Shaping an antibody against a bacterial DNA-binding protein

The surface covered here belongs to a DNA-binding protein from Pseudomonadota, and takes in parts of its helices, nearby loops and the C-terminal tail of the sequence shown. The binder is an antibody Fv. All structures and binding outcomes are computed, with nothing measured.

Target: MHQQSTITPSSFPPLDQETRPTVSTAAAAYYLDRKMQTLHIWACKENGPVRPVRVHGRLAWPVAEIRRVLGVEG

Starting binder: VH: EVQLVESGGGLVQPGGSLRLSCAASGFTISNDNMHWVRQAPGKGLEWVARIIPILGYPRYADSVKGRFTISADTSKNTAYLQMNSLRAEDTAVYYCSREEITSTKISEVWGQGTLVTVSS VL: DIQMTQSPSSLSASVGDRVTITCRASQDIKSGVAWYQQKPGKAPKLLIYSTSNRASGVPSRFSGSRSGTDFTLTISSLQPEDFATYYCQQRFTLSRTFGQGTKVEIK

H: and L: mark the binder's heavy and light chains, and unprefixed residues are the target's. Numbering is sequential along each chain, following no antibody scheme. Each candidate is made from, and compared with, the template: the best design so far.

For predicted binding, is H:Thr102Leu + L:Tyr49Leu an improvement or a regression? A regression. In CDR-H3, H:Leu102 only grazes Arg68, as threonine did, and brushes Pro49. The framework residue L:Leu49 lies closer against Glu73 than tyrosine did, but H:Asn33 loses its hydrogen bond to the Val69 backbone. The added nonpolar contact may be poor compensation for that bond.

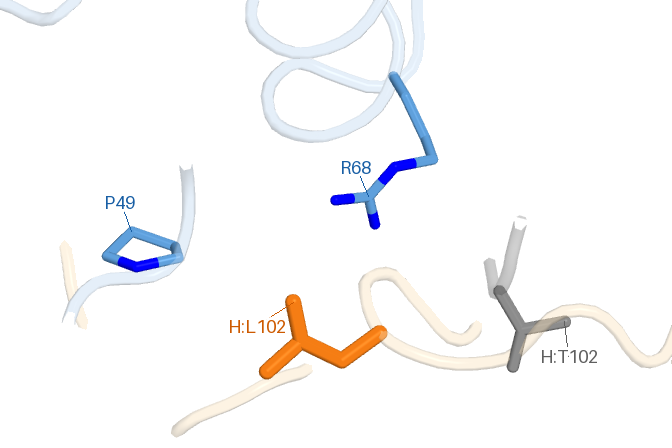
H:Thr102Leu near Pro49 and Arg68, with the old binder laid onto the new pose; close-ups show old side chains gray, new ones orange and target residues blue. Each close-up shows one of several predicted models, with close polar atoms joined by dashes; only those that persist from model to model count as bonds in the text.

Is binding predicted to survive intact in H:Ile52Thr + H:Ser103Arg + L:Ser31Tyr? No, it is reduced. In the template, H:Ile52 of CDR-H2 rests on Leu70, while H:Ser103 and L:Ser31 skim Arg68 and Gly74 respectively. The candidate cannot be placed reliably on the target, so there are no new contacts to show which edit is responsible.

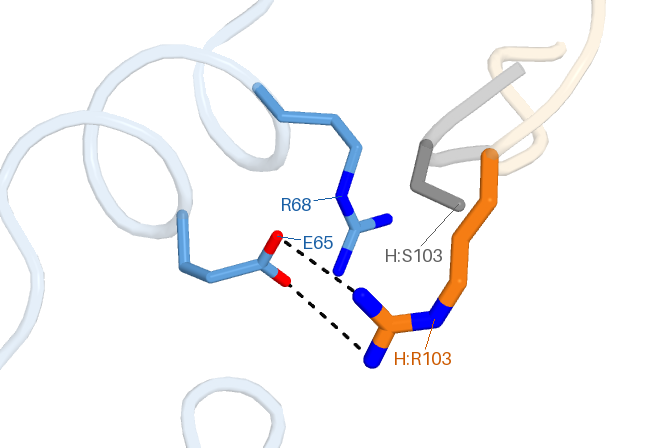
H:Ser103Arg with Glu65 and Arg68.

Does L:Phe92Trp + L:Leu94Ile compromise recognition of the target? No, predicted recognition is about the same, and the template stays. In CDR-L3, the larger ring of L:Trp92 keeps phenylalanine's contact with Asp16 and extends to Arg67 and Gly74. L:Ile94, branched nearer its backbone, only brushes Leu70 and Val72, where leucine sat snugly. A gain and a loss may be cancelling.

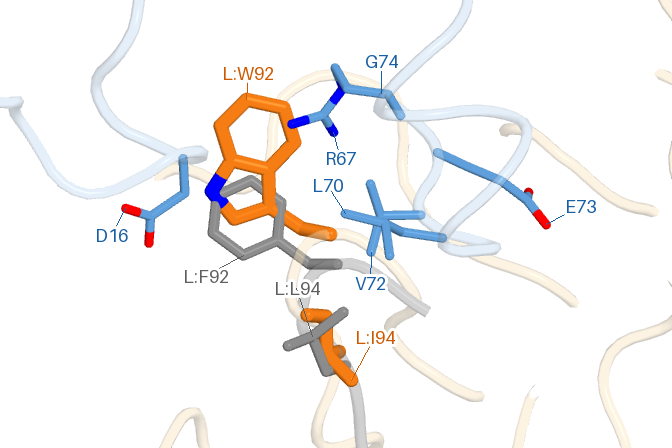
L:Phe92Trp + L:Leu94Ile with Asp16, Arg67, Leu70, Val72 and Gly74.

Would L:Phe92Arg + L:Arg96Leu be expected to mature affinity? No, predicted affinity erodes. L:Arg92 still lies against Asp16 and adds hydrogen bonds to the backbones of Asp16 and Gly74, but brings its positive charge near Arg67. L:Leu96 cannot make arginine's hydrogen bond to the Gly71 backbone and has no lasting target contact. H:Glu99 also ends up near the similarly charged Glu73. The lost bond and the repulsions could each contribute.

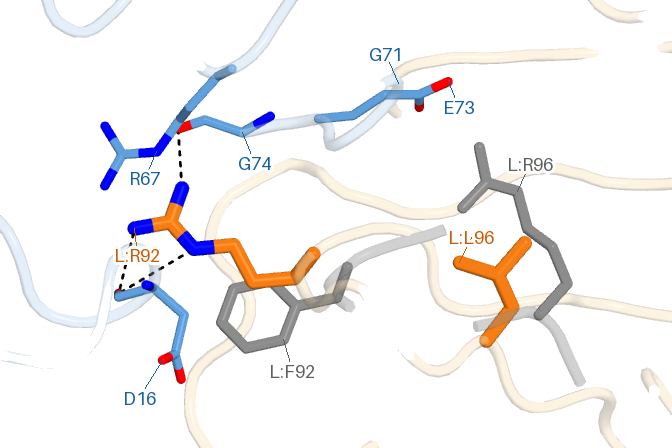
L:Phe92Arg + L:Arg96Leu with Asp16, Arg67, Gly71, Glu73 and Gly74.

Is H:Tyr57Leu + H:Ile101Met an improvement over the template? Yes, predicted binding improves, and both edits are carried forward. In CDR-H2, H:Leu57 sits against Asp33 just as tyrosine did. In CDR-H3, H:Ile101 leaned on Arg68 and Gly71 and hydrogen-bonded to Arg68 through its backbone, whereas the flexible H:Met101 merely skims Arg68. These contacts do not explain the gain.

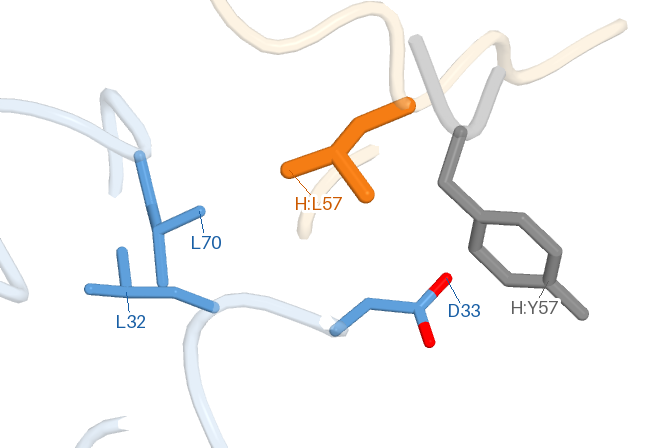
H:Tyr57Leu with Leu32, Asp33 and Leu70.

Is the design a worse binder after L:Ser50Tyr + L:Phe92Pro? Yes, it is predicted to bind far worse, and no dependable pose emerges. L:Ser50 in CDR-L2 hydrogen-bonded to Glu73 through both backbone and side chain, a close arrangement that a bulky tyrosine may not fit. Proline removes the ring that lay against Asp16 and could also distort CDR-L3.

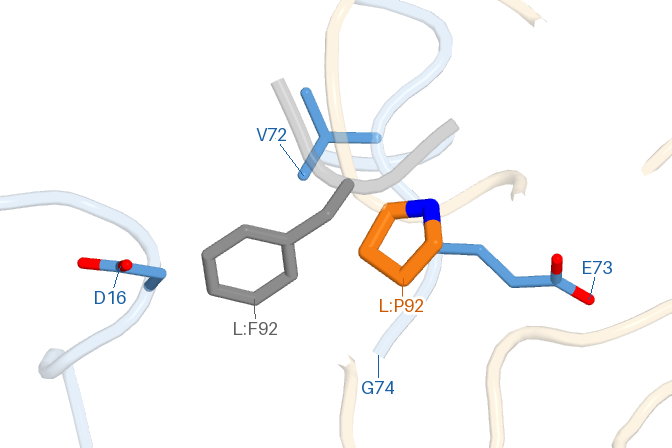
L:Phe92Pro with Asp16, Val72, Glu73 and Gly74.

Does L:Ser31Arg + L:Gly32Arg bring an improvement or a regression in binding? A large predicted regression, with the binder's placement left uncertain. These small CDR-L1 residues lightly touched the tail, L:Ser31 at Gly74 and L:Gly32 at Glu73 and Gly74. Positive charge might seem to suit an acidic tail, but there may be no room for such long side chains.

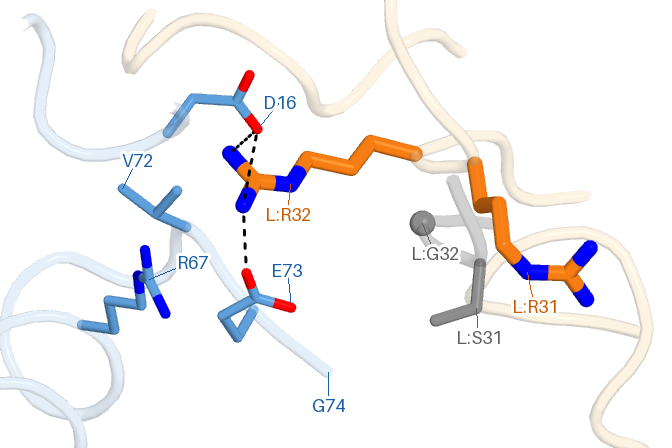
L:Ser31Arg + L:Gly32Arg with Asp16, Arg67, Glu73 and Gly74.

Is binding preserved in L:Arg91Thr + L:Phe92Arg? No, it is predicted to weaken. L:Thr91 keeps the backbone-to-backbone hydrogen bond with Glu73, but replaces arginine's salt bridge with a neutral hydrogen bond. L:Arg92 adds bonds to the backbones of Asp16, Glu73 and Gly74, yet again sits close to Arg67, and L:Lys30 leaves Gly74. The extra hydrogen bonds apparently fail to offset the poorer charge pairing.

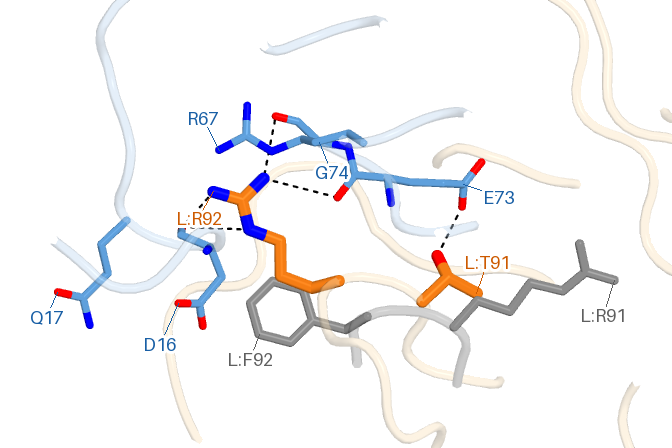
L:Arg91Thr + L:Phe92Arg with Asp16, Arg67, Glu73 and Gly74.

Is recognition compromised by H:Pro53Val + H:Glu99Leu + H:Ser103Arg? No, predicted recognition improves, and this candidate becomes the template. None of the old residues had a persistent target contact, and H:Val53 still has none. H:Leu99 brushes Gly71 and removes a negative charge from the vicinity of the acidic tail. H:Arg103 forms a salt bridge with Glu65, despite lying near Arg68.

Elsewhere, H:Met101 settles against Gly71, H:Ile106 against Glu73 and L:Phe92 against Gly74, while H:Arg50 loses its bond to the Leu70 backbone and L:Leu94 loosens from Val72. Better charge matching is a plausible cause, though no single edit can be credited. H:Ser103Arg also appeared in an earlier losing candidate, which shows how a group can mask its members' effects.

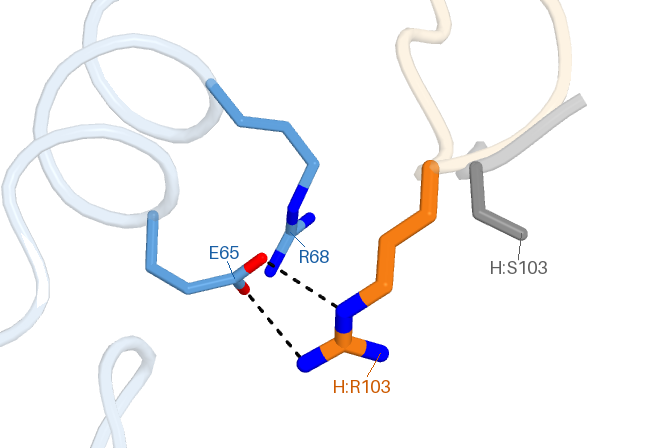
H:Ser103Arg with Glu65 and Arg68.

Does H:Leu55Gln + L:Gly32Lys count as an affinity-maturing change? No, computed affinity falls sharply, and the complex has no trustworthy pose. H:Leu55 in CDR-H2 nestled against Arg34 and Trp42, with a backbone hydrogen bond to Arg34. Polar glutamine is probably a poorer partner for the tryptophan ring, while lysine at L:32 again puts bulk where glycine skimmed Glu73 and Gly74.

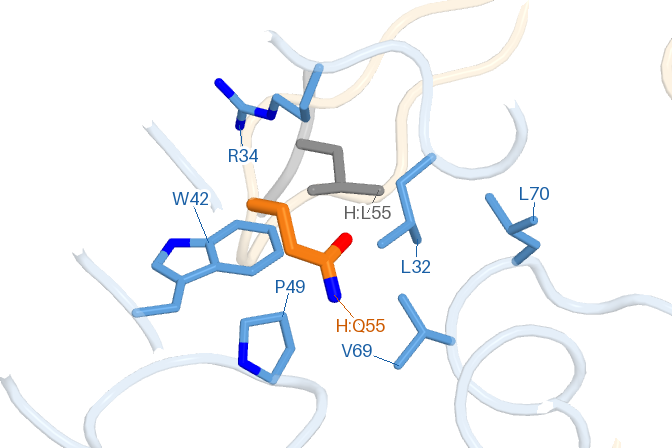
H:Leu55Gln with Leu32, Arg34, Trp42 and Val69.

Does H:Met101Leu + H:Arg103Val + L:Ser31Asn improve on the template? No, it is a predicted step backward. H:Leu101 contacts Val69 instead of Arg68 and Gly71. H:Val103 gives up the Glu65 salt bridge and only grazes Arg68, while L:Asn31 touches Gly74 as lightly as serine did. H:Ile106 and L:Phe92 also slip from the tail. The result fits a useful salt bridge without isolating it.

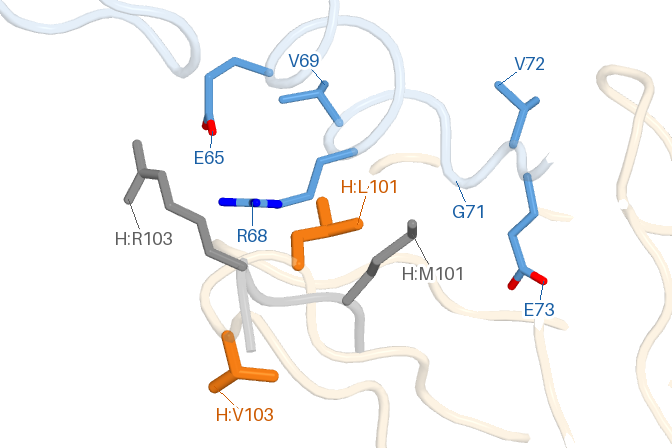
H:Met101Leu + H:Arg103Val with Glu65, Arg68, Val69 and Gly71.

Does the design bind worse after L:Gly32Asp + L:Ser50Thr? Yes, far worse by prediction, and its position on the target is unresolved. Aspartate adds an acid beside Glu73, and threonine adds a methyl group where serine hydrogen-bonded to that residue. Candidates with either charge at L:32 have now fared badly, suggesting a limit on space, although each carried another edit.

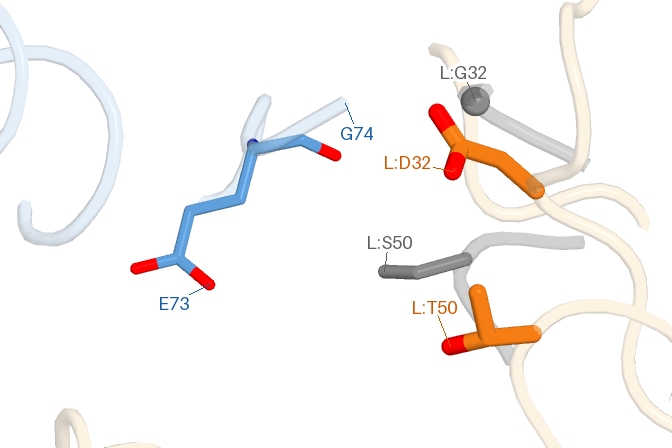
L:Gly32Asp + L:Ser50Thr with Glu73 and Gly74.

In binding terms, is L:Lys30Gln + L:Arg91Lys an improvement or a regression? A large predicted regression. L:Gln30 in CDR-L1 still rests on Gly74, and L:Lys91 retains the backbone bond, close contact and salt bridge with Glu73. H:Ile106 and L:Phe92 lose their hold on Glu73 and Gly74 respectively. Arginine's broad, flat tip may seat the tail better, or the charge at L:30 may matter, but the contacts hardly explain so large a drop.

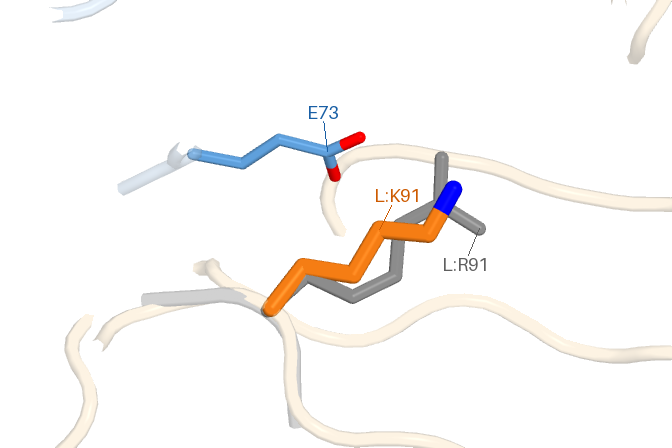
L:Arg91Lys with Glu73.

Does H:Ile106Val + L:Tyr49Arg preserve binding? No, modelled binding is reduced. L:Arg49 makes a salt bridge with Glu73, which tyrosine only brushed, but the shorter H:Val106 in CDR-H3 loses isoleucine's contact with that residue. Since L:Arg91 already pairs with Glu73, a further positive charge may be worth less than a close fit around it.

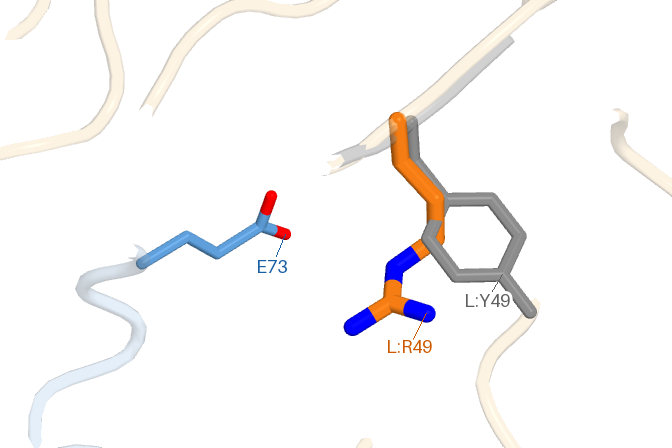
L:Tyr49Arg with Glu73.

Does H:Arg50Phe + L:Arg96Gln impair recognition? Yes, predicted recognition is compromised. H:Phe50 only skims Leu70, as arginine does in this template, and L:Gln96 keeps the hydrogen bond to the Gly71 backbone. L:Phe92 even gains contact with Arg67, and L:Leu94 with Val72. The contacts do not account for the decline, though losing positive charge near the backbone carbonyls of Leu70 and Gly71 might.

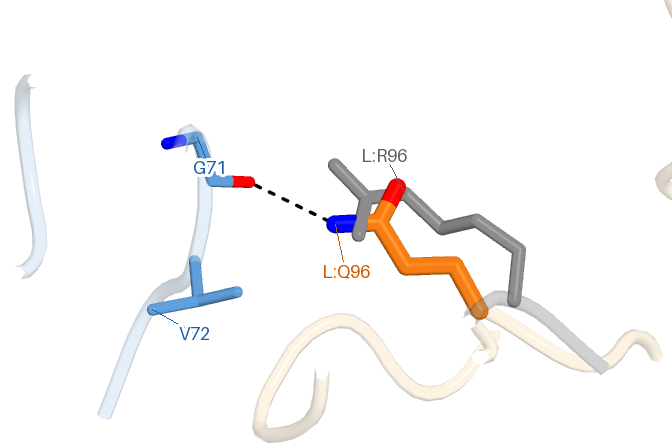
L:Arg96Gln with Gly71 and Val72.

Would H:Ile52Thr + L:Phe92Val be expected to mature affinity? Yes, predicted affinity rises, and both edits join the template. H:Thr52 lies against Val69, where isoleucine met Leu70, and L:Val92 keeps Asp16 but releases Gly74, as does L:Lys30. H:Arg50 regains its bond to the Leu70 backbone, H:Leu99 closes on Gly71 and H:Met101 reaches Val72. The smaller side chains may together let this stretch settle more deeply. H:Ile52Thr, too, was once part of a losing group.

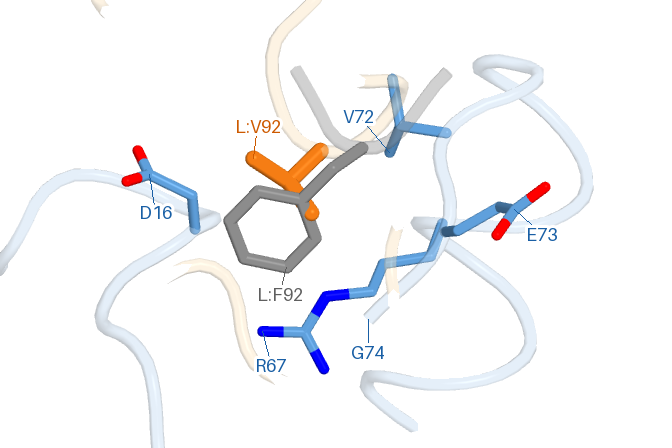
L:Phe92Val with Asp16, Arg67, Val72 and Gly74.

Is L:Ser31Tyr + L:Val92Tyr an improvement over the template? No, predicted binding takes a step back. L:Tyr31 grazes Gly74, where serine grazed Glu73. L:Tyr92 extends valine's Asp16 contact to Arg67 and Gly74 and adds hydrogen bonds with Asp16 and Arg67, so the richer contacts do not explain the loss. Both candidates carrying L:Ser31Tyr have declined, which casts suspicion on it without isolating it.

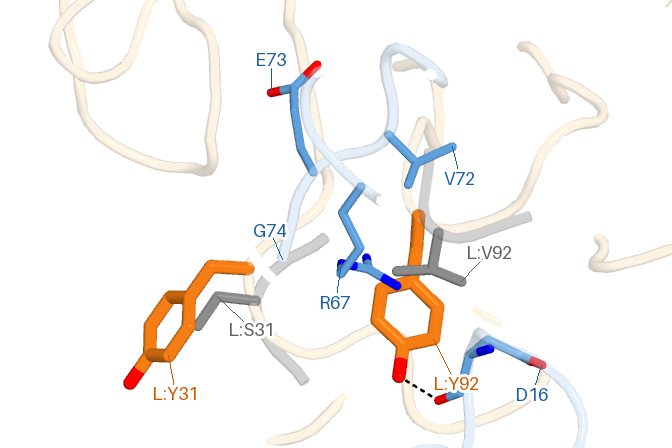
L:Ser31Tyr + L:Val92Tyr with Asp16, Arg67, Glu73 and Gly74.

Is the design a worse binder after H:Thr52Met + H:Leu99His? Yes, it is predicted to bind worse. H:Met52 still meets Val69 and H:His99 still meets Gly71, but H:Ile54 comes away from Pro49. The longer methionine may nudge CDR-H2 outward, or the polar histidine may suit its place less well than leucine.

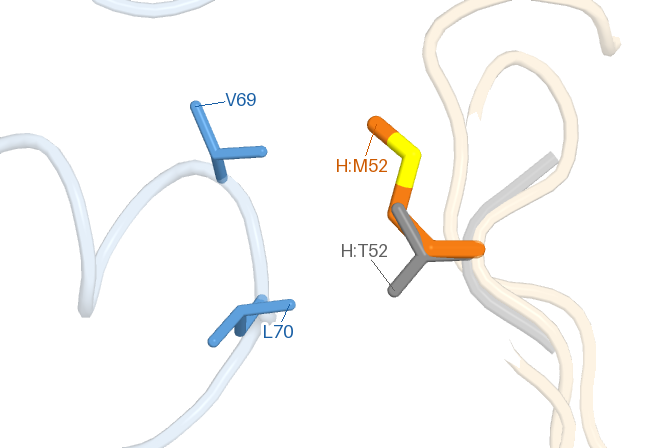
H:Thr52Met with Val69 and Leu70.

The best design overall carries H:Ile52Thr + H:Pro53Val + H:Tyr57Leu + H:Glu99Leu + H:Ile101Met + H:Ser103Arg + L:Phe92Val. It is predicted to bind far better than the starting binder, with a confidently modelled interface.

Final binder: VH: EVQLVESGGGLVQPGGSLRLSCAASGFTISNDNMHWVRQAPGKGLEWVARITVILGLPRYADSVKGRFTISADTSKNTAYLQMNSLRAEDTAVYYCSRLEMTRTKISEVWGQGTLVTVSS VL: DIQMTQSPSSLSASVGDRVTITCRASQDIKSGVAWYQQKPGKAPKLLIYSTSNRASGVPSRFSGSRSGTDFTLTISSLQPEDFATYYCQQRVTLSRTFGQGTKVEIK

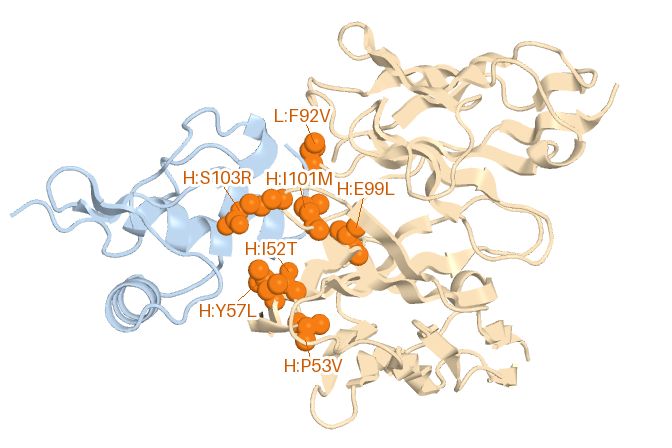
The whole final complex, with the target pale blue, the binder pale orange and side chains that differ from the start as orange spheres.

Although most edits were judged in groups, the predictions favor a binder that holds the stretch from Val69 to Glu73 closely. Its backbone wants polar partners: H:Asn33 for Val69, H:Arg50 for Leu70 and L:Arg96 for Gly71. Glu73 is best served by arginine at L:91, serine at L:50 and isoleucine at H:106. Nonpolar H:Leu99, H:Met101 and L:Leu94, with the compact H:Thr52, supply the surrounding fit.

Beyond that stretch, the predictions favor leucine at H:55 against Arg34 and Trp42, leucine at H:57 against Asp33, isoleucine at H:54 against Pro49, and arginine at H:103 for Glu65. Valine at L:92 is enough beside Asp16, which L:Gln27 and L:Thr93 also contact. They disfavor enlarging L:31, L:32 or L:50, placing arginine at L:92 near Arg67, and replacing the arginines around the tail, even when a substitute seems to make the same contacts.